User: The target is the excisionase from transposon Tn916.

Target sequence: MTDTTINEISTAPVCVNRKEFMKILGCGQYTADKIARQSGARVEIGRRVLIYMPKVNQYLSDVTNLK

Starting nanobody, numbered sequentially: QWQLVESGGGLVQAGGSLRLSCTASGFTSNIIVMGWYRQTAGNEREWVAFIYKGGYTGYADSVKGRFTISRDNAKNTVYLQMNSLKPEDTAVYYCAAFRLSISGGDLTVEDYWGQGTPVTVSS

Here is the predicted structure of the unmutated complex.
């Protein structure tokens, strides 16, 4: 496929695996798991765990609504 | 102690561009997400964009394709590049930071806010 800067500008991935989520947050597995569960973004498909990032964004965006 | 200082707001014509900056200081290493909200008169603050520590970005539908959030780690600064501005983008823009901590096994989200920088987009 083409290697262009356009691909680098495209939308961020919707779902990420646990390792990617830890890198996004800059934290260890324990904290990342807490965030994924508390935000409701954790999705289990078979043995795979994915994190639905729009739900993490929604959880944080809703902080202002709770105040 | 801690500070979030916004800059870059002002008056711009529709179709124009502005770049907002937010510099964070005095925070611990646990700031995981920074971002922007905006508020128009008589309305609740609305989310605009987030940037996560690891570089992941998220945007509200109303600004996708026009606004870009970015981070300069060396300067501990987050930017919001606002292009193709519309009168509807007129608002006070607030920088936000979220600190995550665990106390007693429970995750706590602490939110921090700047004082706001007004943006006016004239027709």
């Amino acid at each position: 496929m083409t290697d262009t800067t356009i691909n680098e500008i495209s939308t961020a991935p919707v779902c990420v695996n646990r390792k990617e989520f830890m890198k996004i947050l800059g934290c260890g597995q324990y904290t990342a798991d807490k965030i994924a569960r508390q935000s409701g973004a954790r999705v289990e498909i078979g043995r795979r765990v994915l994190i639905y990032m729009p739900k993490v964004n929604q959880y944080l965006s809703d902080v202002t609504n709770l105040k | 102690q801690w500070q979030l200082v916004e800059s870059g707001g002002g008056l711009v014509q529709a179709g124009g561009s502005l770049r907002l900056s937010c510099t964070a200081s005095g925070f611990t290493s646990n700031i995981i997400v920074m971002g922007w909200y905006r508020q128009t008169a008589g309305n609740e603050r609305e989310w605009v964009a987030f940037i996560y520590k690891g570089g992941y970005t998220g945007y509200a539908d109303s600004v996708k394709g026009r606004f870009t959030i970015s981070r300069d780690n060396a300067k501990n600064t987050v930017y919001l590049q606002m292009n193709s501005l519309k009168p509807e983008d007129t608002a006070v823009y607030y920088c936000a930071a979220f600190r995550l901590s665990i106390s007693g096994g429970d995750l706590t989200v602490e939110d921090y806010w700047g004082q706001g920088t007004p943006v006016t987009v004239s027709s």

Expert: All structures and binding effects here are computed, not measured.

User: The first step changes CDR3's Leu107 to Val and Asp111 to Ala. Leu107 touches target Lys34, Ile35 and Gln38; Asp111 touches target Val63. Is the target held more firmly?

Expert: Yes, more firmly in the prediction, so this becomes the template, the design that changes build on. Val107 keeps target Lys34, Ile35 and a backbone hydrogen bond to Gln38, while Ala111 only grazes the target's C-terminus. Either change could be responsible.

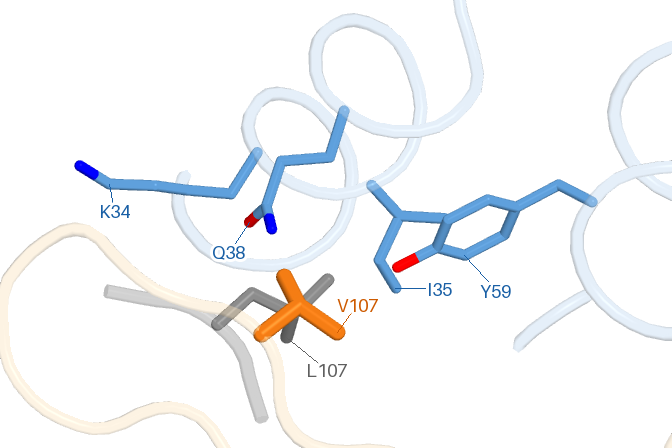
Leu107 to Val beside target Lys34, Ile35 and Gln38, with the old side chain gray, the new orange and the target blue. Only one of the repeated predictions is pictured each time, with dashes for its possible hydrogen bonds; a bond that most other predictions lack is treated as absent in the text.

User: Next come Gly105 to Tyr and Val107 to Leu. Gly105 brushes target Lys34, which Val107 also contacts. Weaker or stronger?

Expert: Weaker, the prediction says. Tyr105 makes little contact, and Leu107 reaches target Thr31 but lacks the bond to Gln38. The starting leucine makes that bond, so leucine alone may not explain its loss.

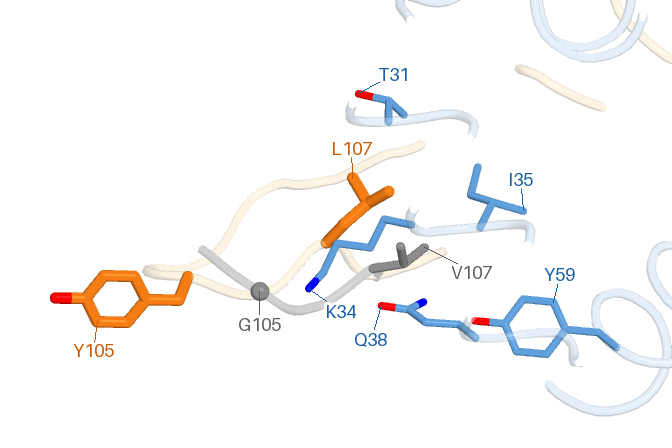
Gly105 to Tyr and Val107 to Leu near target Thr31, Lys34 and Gln38.

User: What happens with Ile32 to Leu in CDR1 and Tyr56 to Val in CDR2? Ile32 rests on target Leu25, and Tyr56 on target Ile24 and Met53.

Expert: Predicted binding falls sharply, with no reliable binding pose. Either change could disturb this hydrophobic patch.

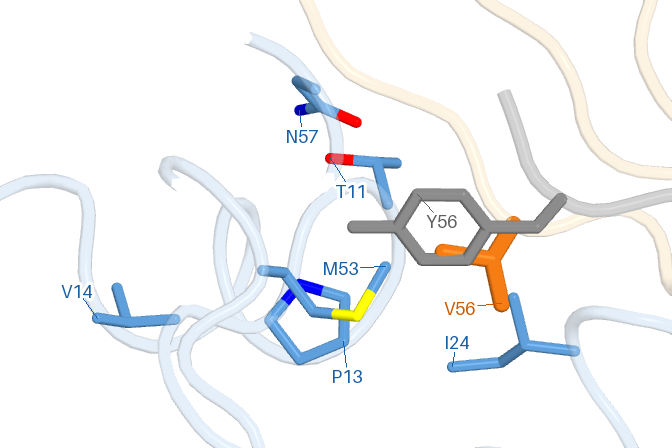
Tyr56 to Val near target Pro13, Ile24 and Met53.

User: Imagine only Lys53 to Arg, where the lysine skims target Ile24, Leu25 and Gly26. How does affinity compare?

Expert: Predicted affinity is comparable, and the template stays. Arg53 hydrogen-bonds to the backbone of target Leu25 and Gly26, perhaps merely replacing bonds to water.

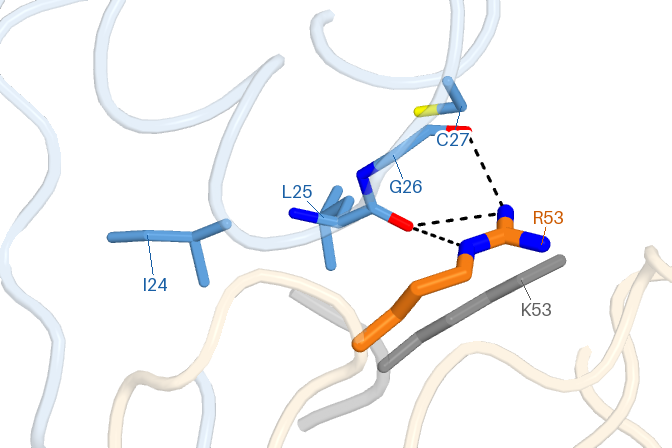
Lys53 to Arg beside target Leu25 and Gly26.

User: CDR2's Tyr52 nestles among target Ile24, Leu25, Met53, Val56 and Leu60 and hydrogen-bonds to Asn57. Should Tyr52 to Leu bind worse?

Expert: Yes, far worse in the prediction, which finds no dependable pose. Leucine is hydrophobic too, but probably cannot replace the broad ring and its hydroxyl.

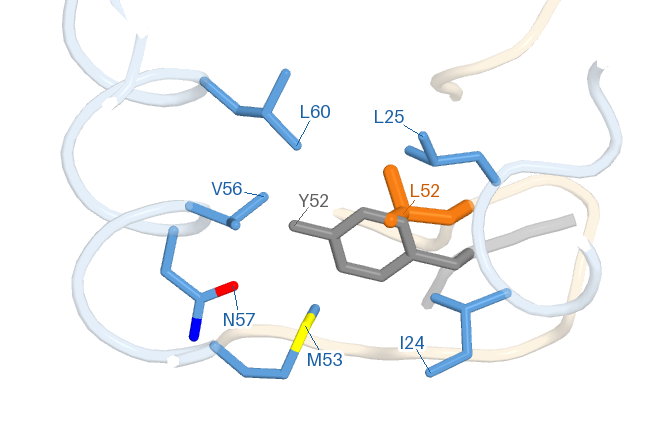
Tyr52 to Leu among target Ile24, Met53, Asn57 and Leu60.

User: Would Lys53 to Gly with Val107 to Ile improve the template? Lys53 lies lightly against target Leu25, and Val107 contacts target Lys34 and Ile35.

Expert: No, it is a large predicted setback, with no trustworthy placement. Glycine may loosen CDR2, or isoleucine may crowd the target helix.

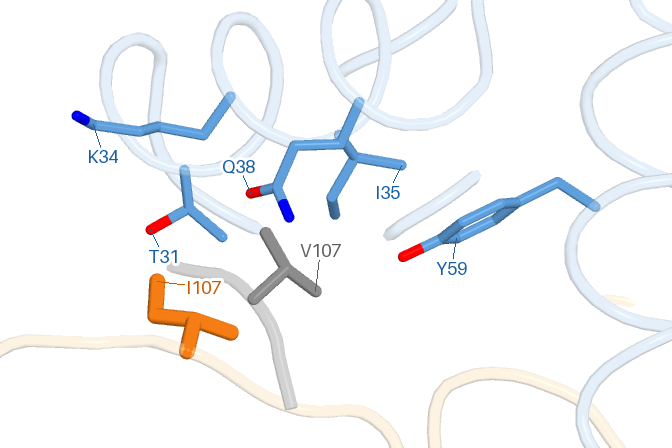
Val107 to Ile, overlaid on the template's pose, near target Lys34 and Ile35.

User: Does Tyr52 to Ile with Gly104 to Glu hold the target more firmly? Tyr52 covers the patch around target Met53; Gly104 has no steady partner.

Expert: No, far less firmly, as modelled, and the pose is uncertain. Losing the tyrosine is the likelier cause, though it is not isolated here.

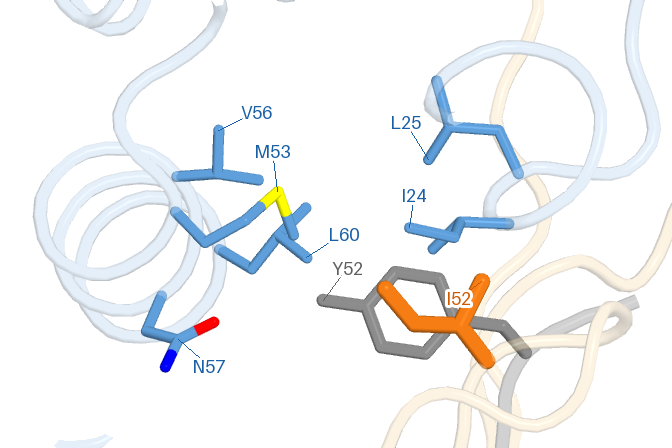
Tyr52 to Ile among target Leu25, Met53 and Asn57.

User: Would Tyr52 to Arg, at that same patch, bind weaker or stronger?

Expert: Much weaker, by prediction. No convincing complex forms, plausibly because a charge is costly to bury among hydrophobic side chains.

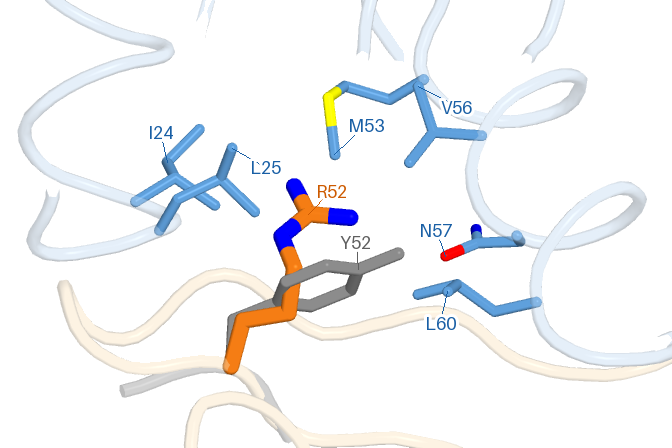
Tyr52 to Arg, overlaid on the template's pose, near target Met53, Val56 and Leu60.

User: What happens with Gly54 to Ala and Tyr56 to Lys? Gly54 shares a backbone hydrogen bond with target Ile24, and Tyr56 covers target Ile24 and Met53.

Expert: Expected binding drops steeply, leaving no clear pose. Alanine might strain a turn that suits glycine, or lysine might substitute poorly for the ring.

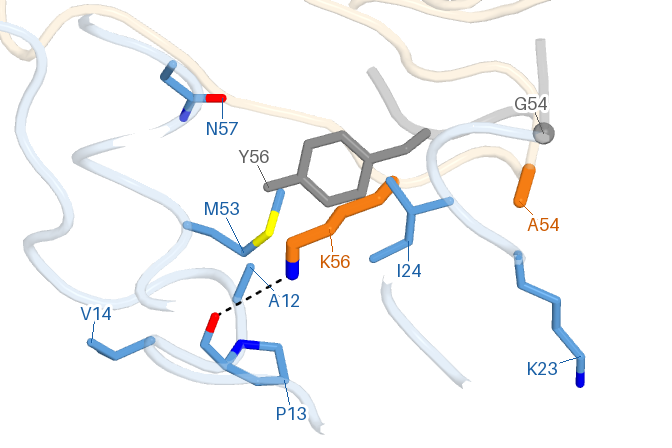
Gly54 to Ala and Tyr56 to Lys near target Pro13, Ile24 and Met53.

User: Picture Tyr56 to Phe, at the same spot, with Ala111 to Ser, where alanine grazes the target's tail. How does affinity compare?

Expert: Predicted affinity is far lower, without a credible pose. The tyrosine's hydroxyl may matter, but the serine could also contribute.

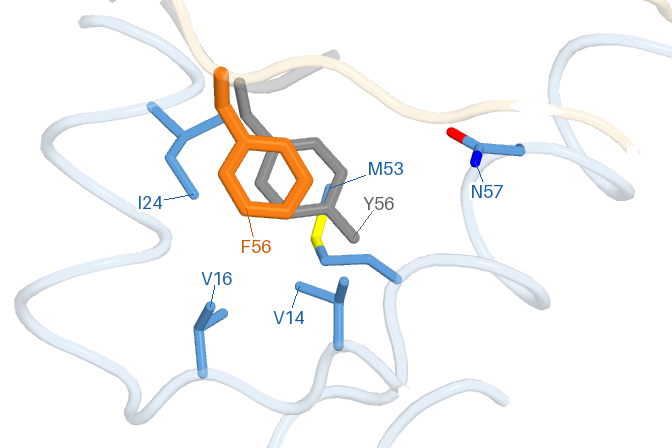
Tyr56 to Phe near target Val14, Ile24 and Met53.

User: Should Gly105 to Glu bind worse, given that the glycine just brushes target Lys34?

Expert: No, about the same is expected, so the template stands. Glu105 makes a backbone hydrogen bond to target Lys34, but no salt bridge appears, which may be why the charge adds little.

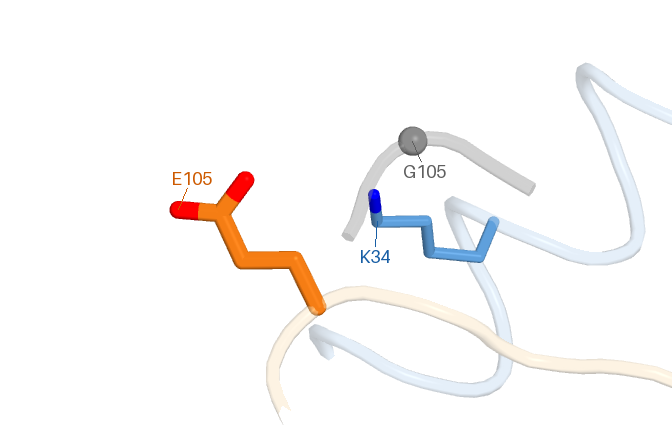
Gly105 to Glu beside target Lys34, with the template overlaid on the new pose.

User: Would Tyr52 to Glu with Leu100 to Ile be an improvement? Tyr52 sits in its hydrophobic patch, and CDR3's Leu100 leans on target Ile35.

Expert: No, a major setback is predicted, with the pose unresolved. Burying a carboxylate in place of the ring is the probable problem, although the isoleucine's share is unknown.

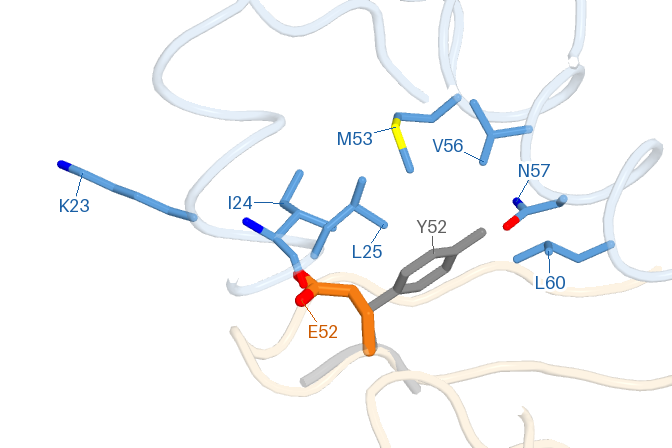
Tyr52 to Glu, overlaid on the template's pose, near target Ile24, Met53 and Asn57.

User: Does Leu100 to Val alone, at that contact with target Ile35, give a firmer hold?

Expert: Yes, a firmer one is predicted, and this becomes the template. Val100 only skims target Thr31 and Ile35, while binder Lys53 gains a backbone hydrogen bond with target Ile24. The shorter side chain may let the loops settle better.

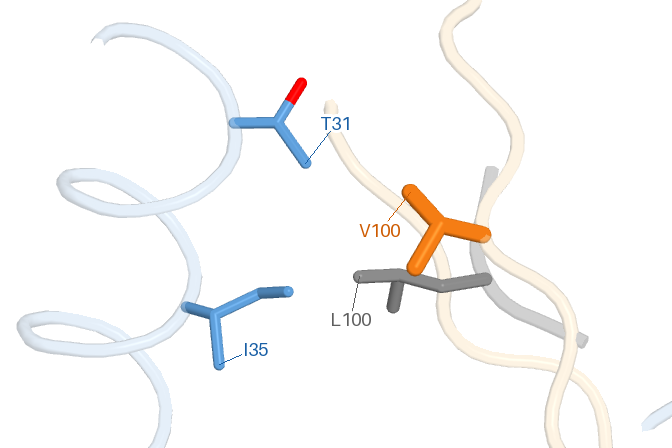
Leu100 to Val beside target Thr31 and Ile35.

User: Now take Tyr52 to Val with Val109 to Ile. Tyr52 still bonds to target Asn57, and Val109 touches target Tyr59. Weaker or stronger?

Expert: Far weaker, as computed, with no reliable placement. Valine is probably too small to stand in for Tyr52, though the other change may add to the loss.

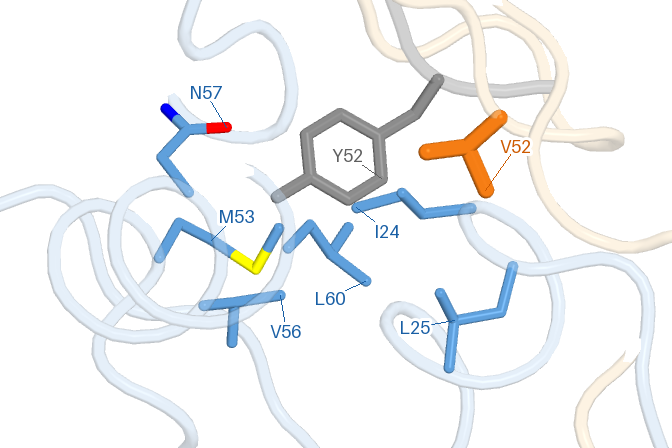
Tyr52 to Val among target Met53, Asn57 and Leu60.

User: What happens with Val107 to Tyr? The valine now contacts target Tyr30, Thr31, Lys34 and Ile35, with its backbone bond to Gln38.

Expert: Modelled binding goes down a long way. Tyr107 keeps target Tyr30, Thr31 and Lys34 but loses Ile35 and the Gln38 bond, suggesting the ring is too bulky to sit snugly against this helix.

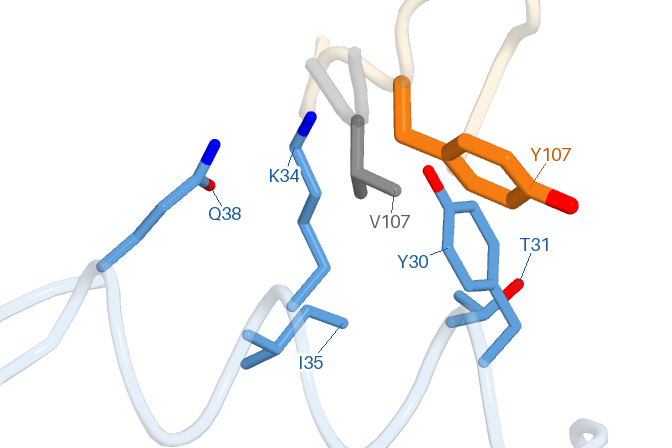
Val107 to Tyr near target Tyr30, Lys34, Ile35 and Gln38.

User: Imagine Val107 to Gln on that helix, plus Phe98 to Val, where the CDR3 ring meets target Leu60 and Val63. How does affinity compare?

Expert: Much lower affinity is predicted. Val98 hardly reaches the target, and Gln107 hydrogen-bonds to target Thr31 but gives up Ile35 and Gln38. Binder Trp47 also loses target Asn57 and Ser61. Both changes plausibly cost hydrophobic packing.

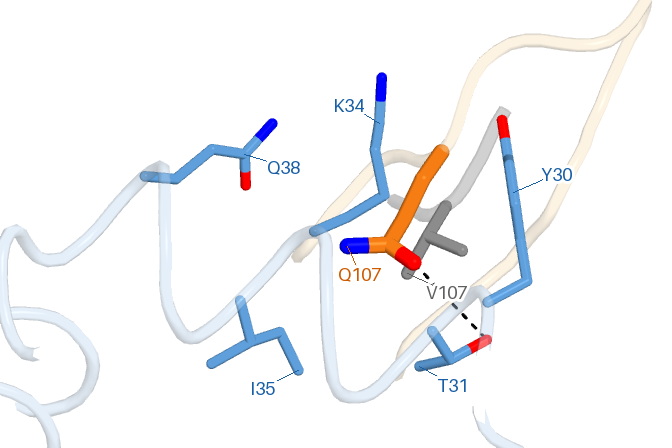
Val107 to Gln near target Thr31, Lys34 and Ile35.

User: Should Tyr56 to Thr bind worse? In this template the tyrosine touches target Ala12, Pro13, Ile24 and Met53 and hydrogen-bonds to Pro13's backbone.

Expert: Yes, worse in the prediction. Thr56 retains only target Ile24, apparently too short to reach the Pro13 loop. A new hydrogen bond from binder Tyr37 to target Ser61 does not make up for it.

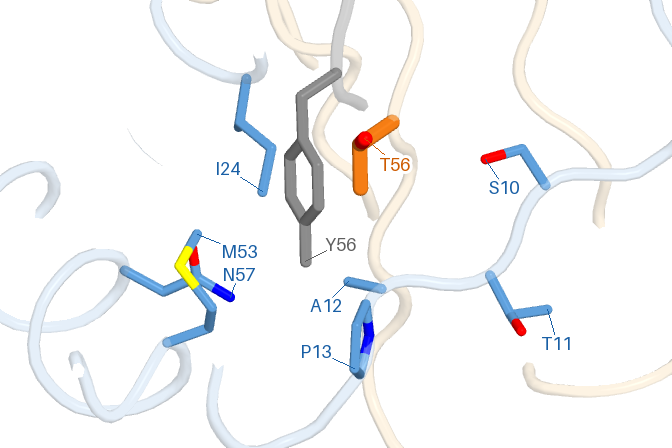
Tyr56 to Thr near target Ala12, Pro13, Ile24 and Met53.

User: Would Ala111 to Ile improve things? The alanine makes only glancing contact with target Val63.

Expert: No, it is a lateral move in the prediction, and alanine stays. Ile111 merely brushes target Val63, Leu66 and Lys67, so the extra bulk probably buries little.

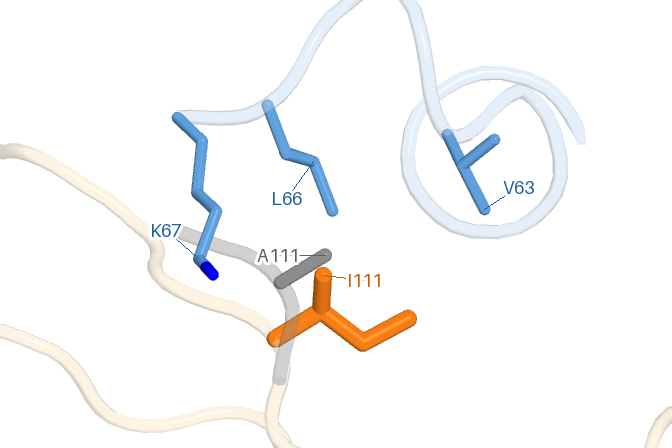
Ala111 to Ile near target Val63, Leu66 and Lys67.

User: CDR2's Phe50 lies against target Asn57 and Leu60. Does Phe50 to His leave the target more firmly bound?

Expert: Yes, more firmly, as predicted, and the change is kept. His50 preserves both contacts and adds a hydrogen bond to target Asn57, although binder Trp47 loses target Ser61. A polar ring seems to suit the asparagine's amide better.

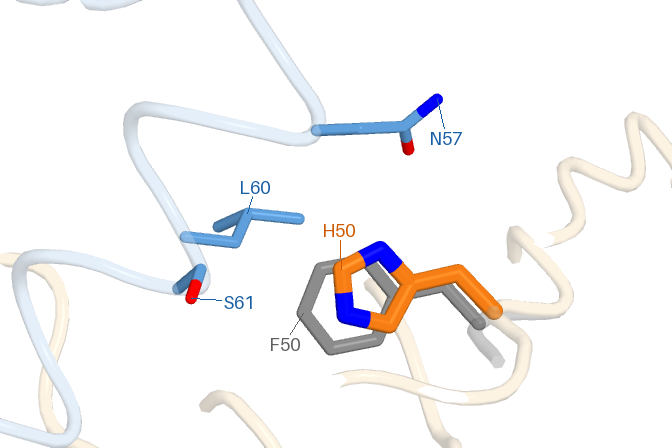
Phe50 to His beside target Asn57, Leu60 and Ser61.

User: Which design is best overall?

Expert: The one carrying Phe50 to His, Leu100 to Val, Leu107 to Val and Asp111 to Ala. It is predicted to bind far better than the start, with a confidently modelled interface.

Final sequence: QWQLVESGGGLVQAGGSLRLSCTASGFTSNIIVMGWYRQTAGNEREWVAHIYKGGYTGYADSVKGRFTISRDNAKNTVYLQMNSLKPEDTAVYYCAAFRVSISGGDVTVEAYWGQGTPVTVSS

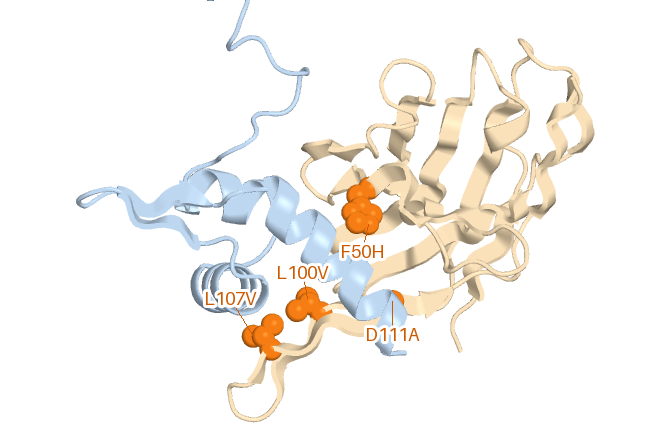
The final complex, with the target pale blue, the binder pale orange and side chains that differ from the start as orange spheres.

User: What does this target want from a binder?

Expert: The predictions favor CDR2 rings that both pack and hydrogen-bond. Binder Tyr52 covers the hydrophobic patch of target Ile24, Leu25, Met53, Val56 and Leu60, and joins binder His50 in bonding to target Asn57. Binder Tyr56 reaches the backbone of target Pro13, and binder Gly54 pairs with that of target Ile24.

In CDR3 they favor compact hydrophobic residues, with valines at 100 and 107 facing the target helix around Ile35. Binder Phe98 and Val109 add packing on target Leu60 and Tyr59, supported nearby by the nanobody's framework residues Tyr37, Trp47 and Trp113.

They disfavor replacing binder Tyr52 or Tyr56 and putting a bulky ring at 107. Arginine at 53, glutamate at 105 and isoleucine at 111 are tolerated on the binder but bring no predicted gain.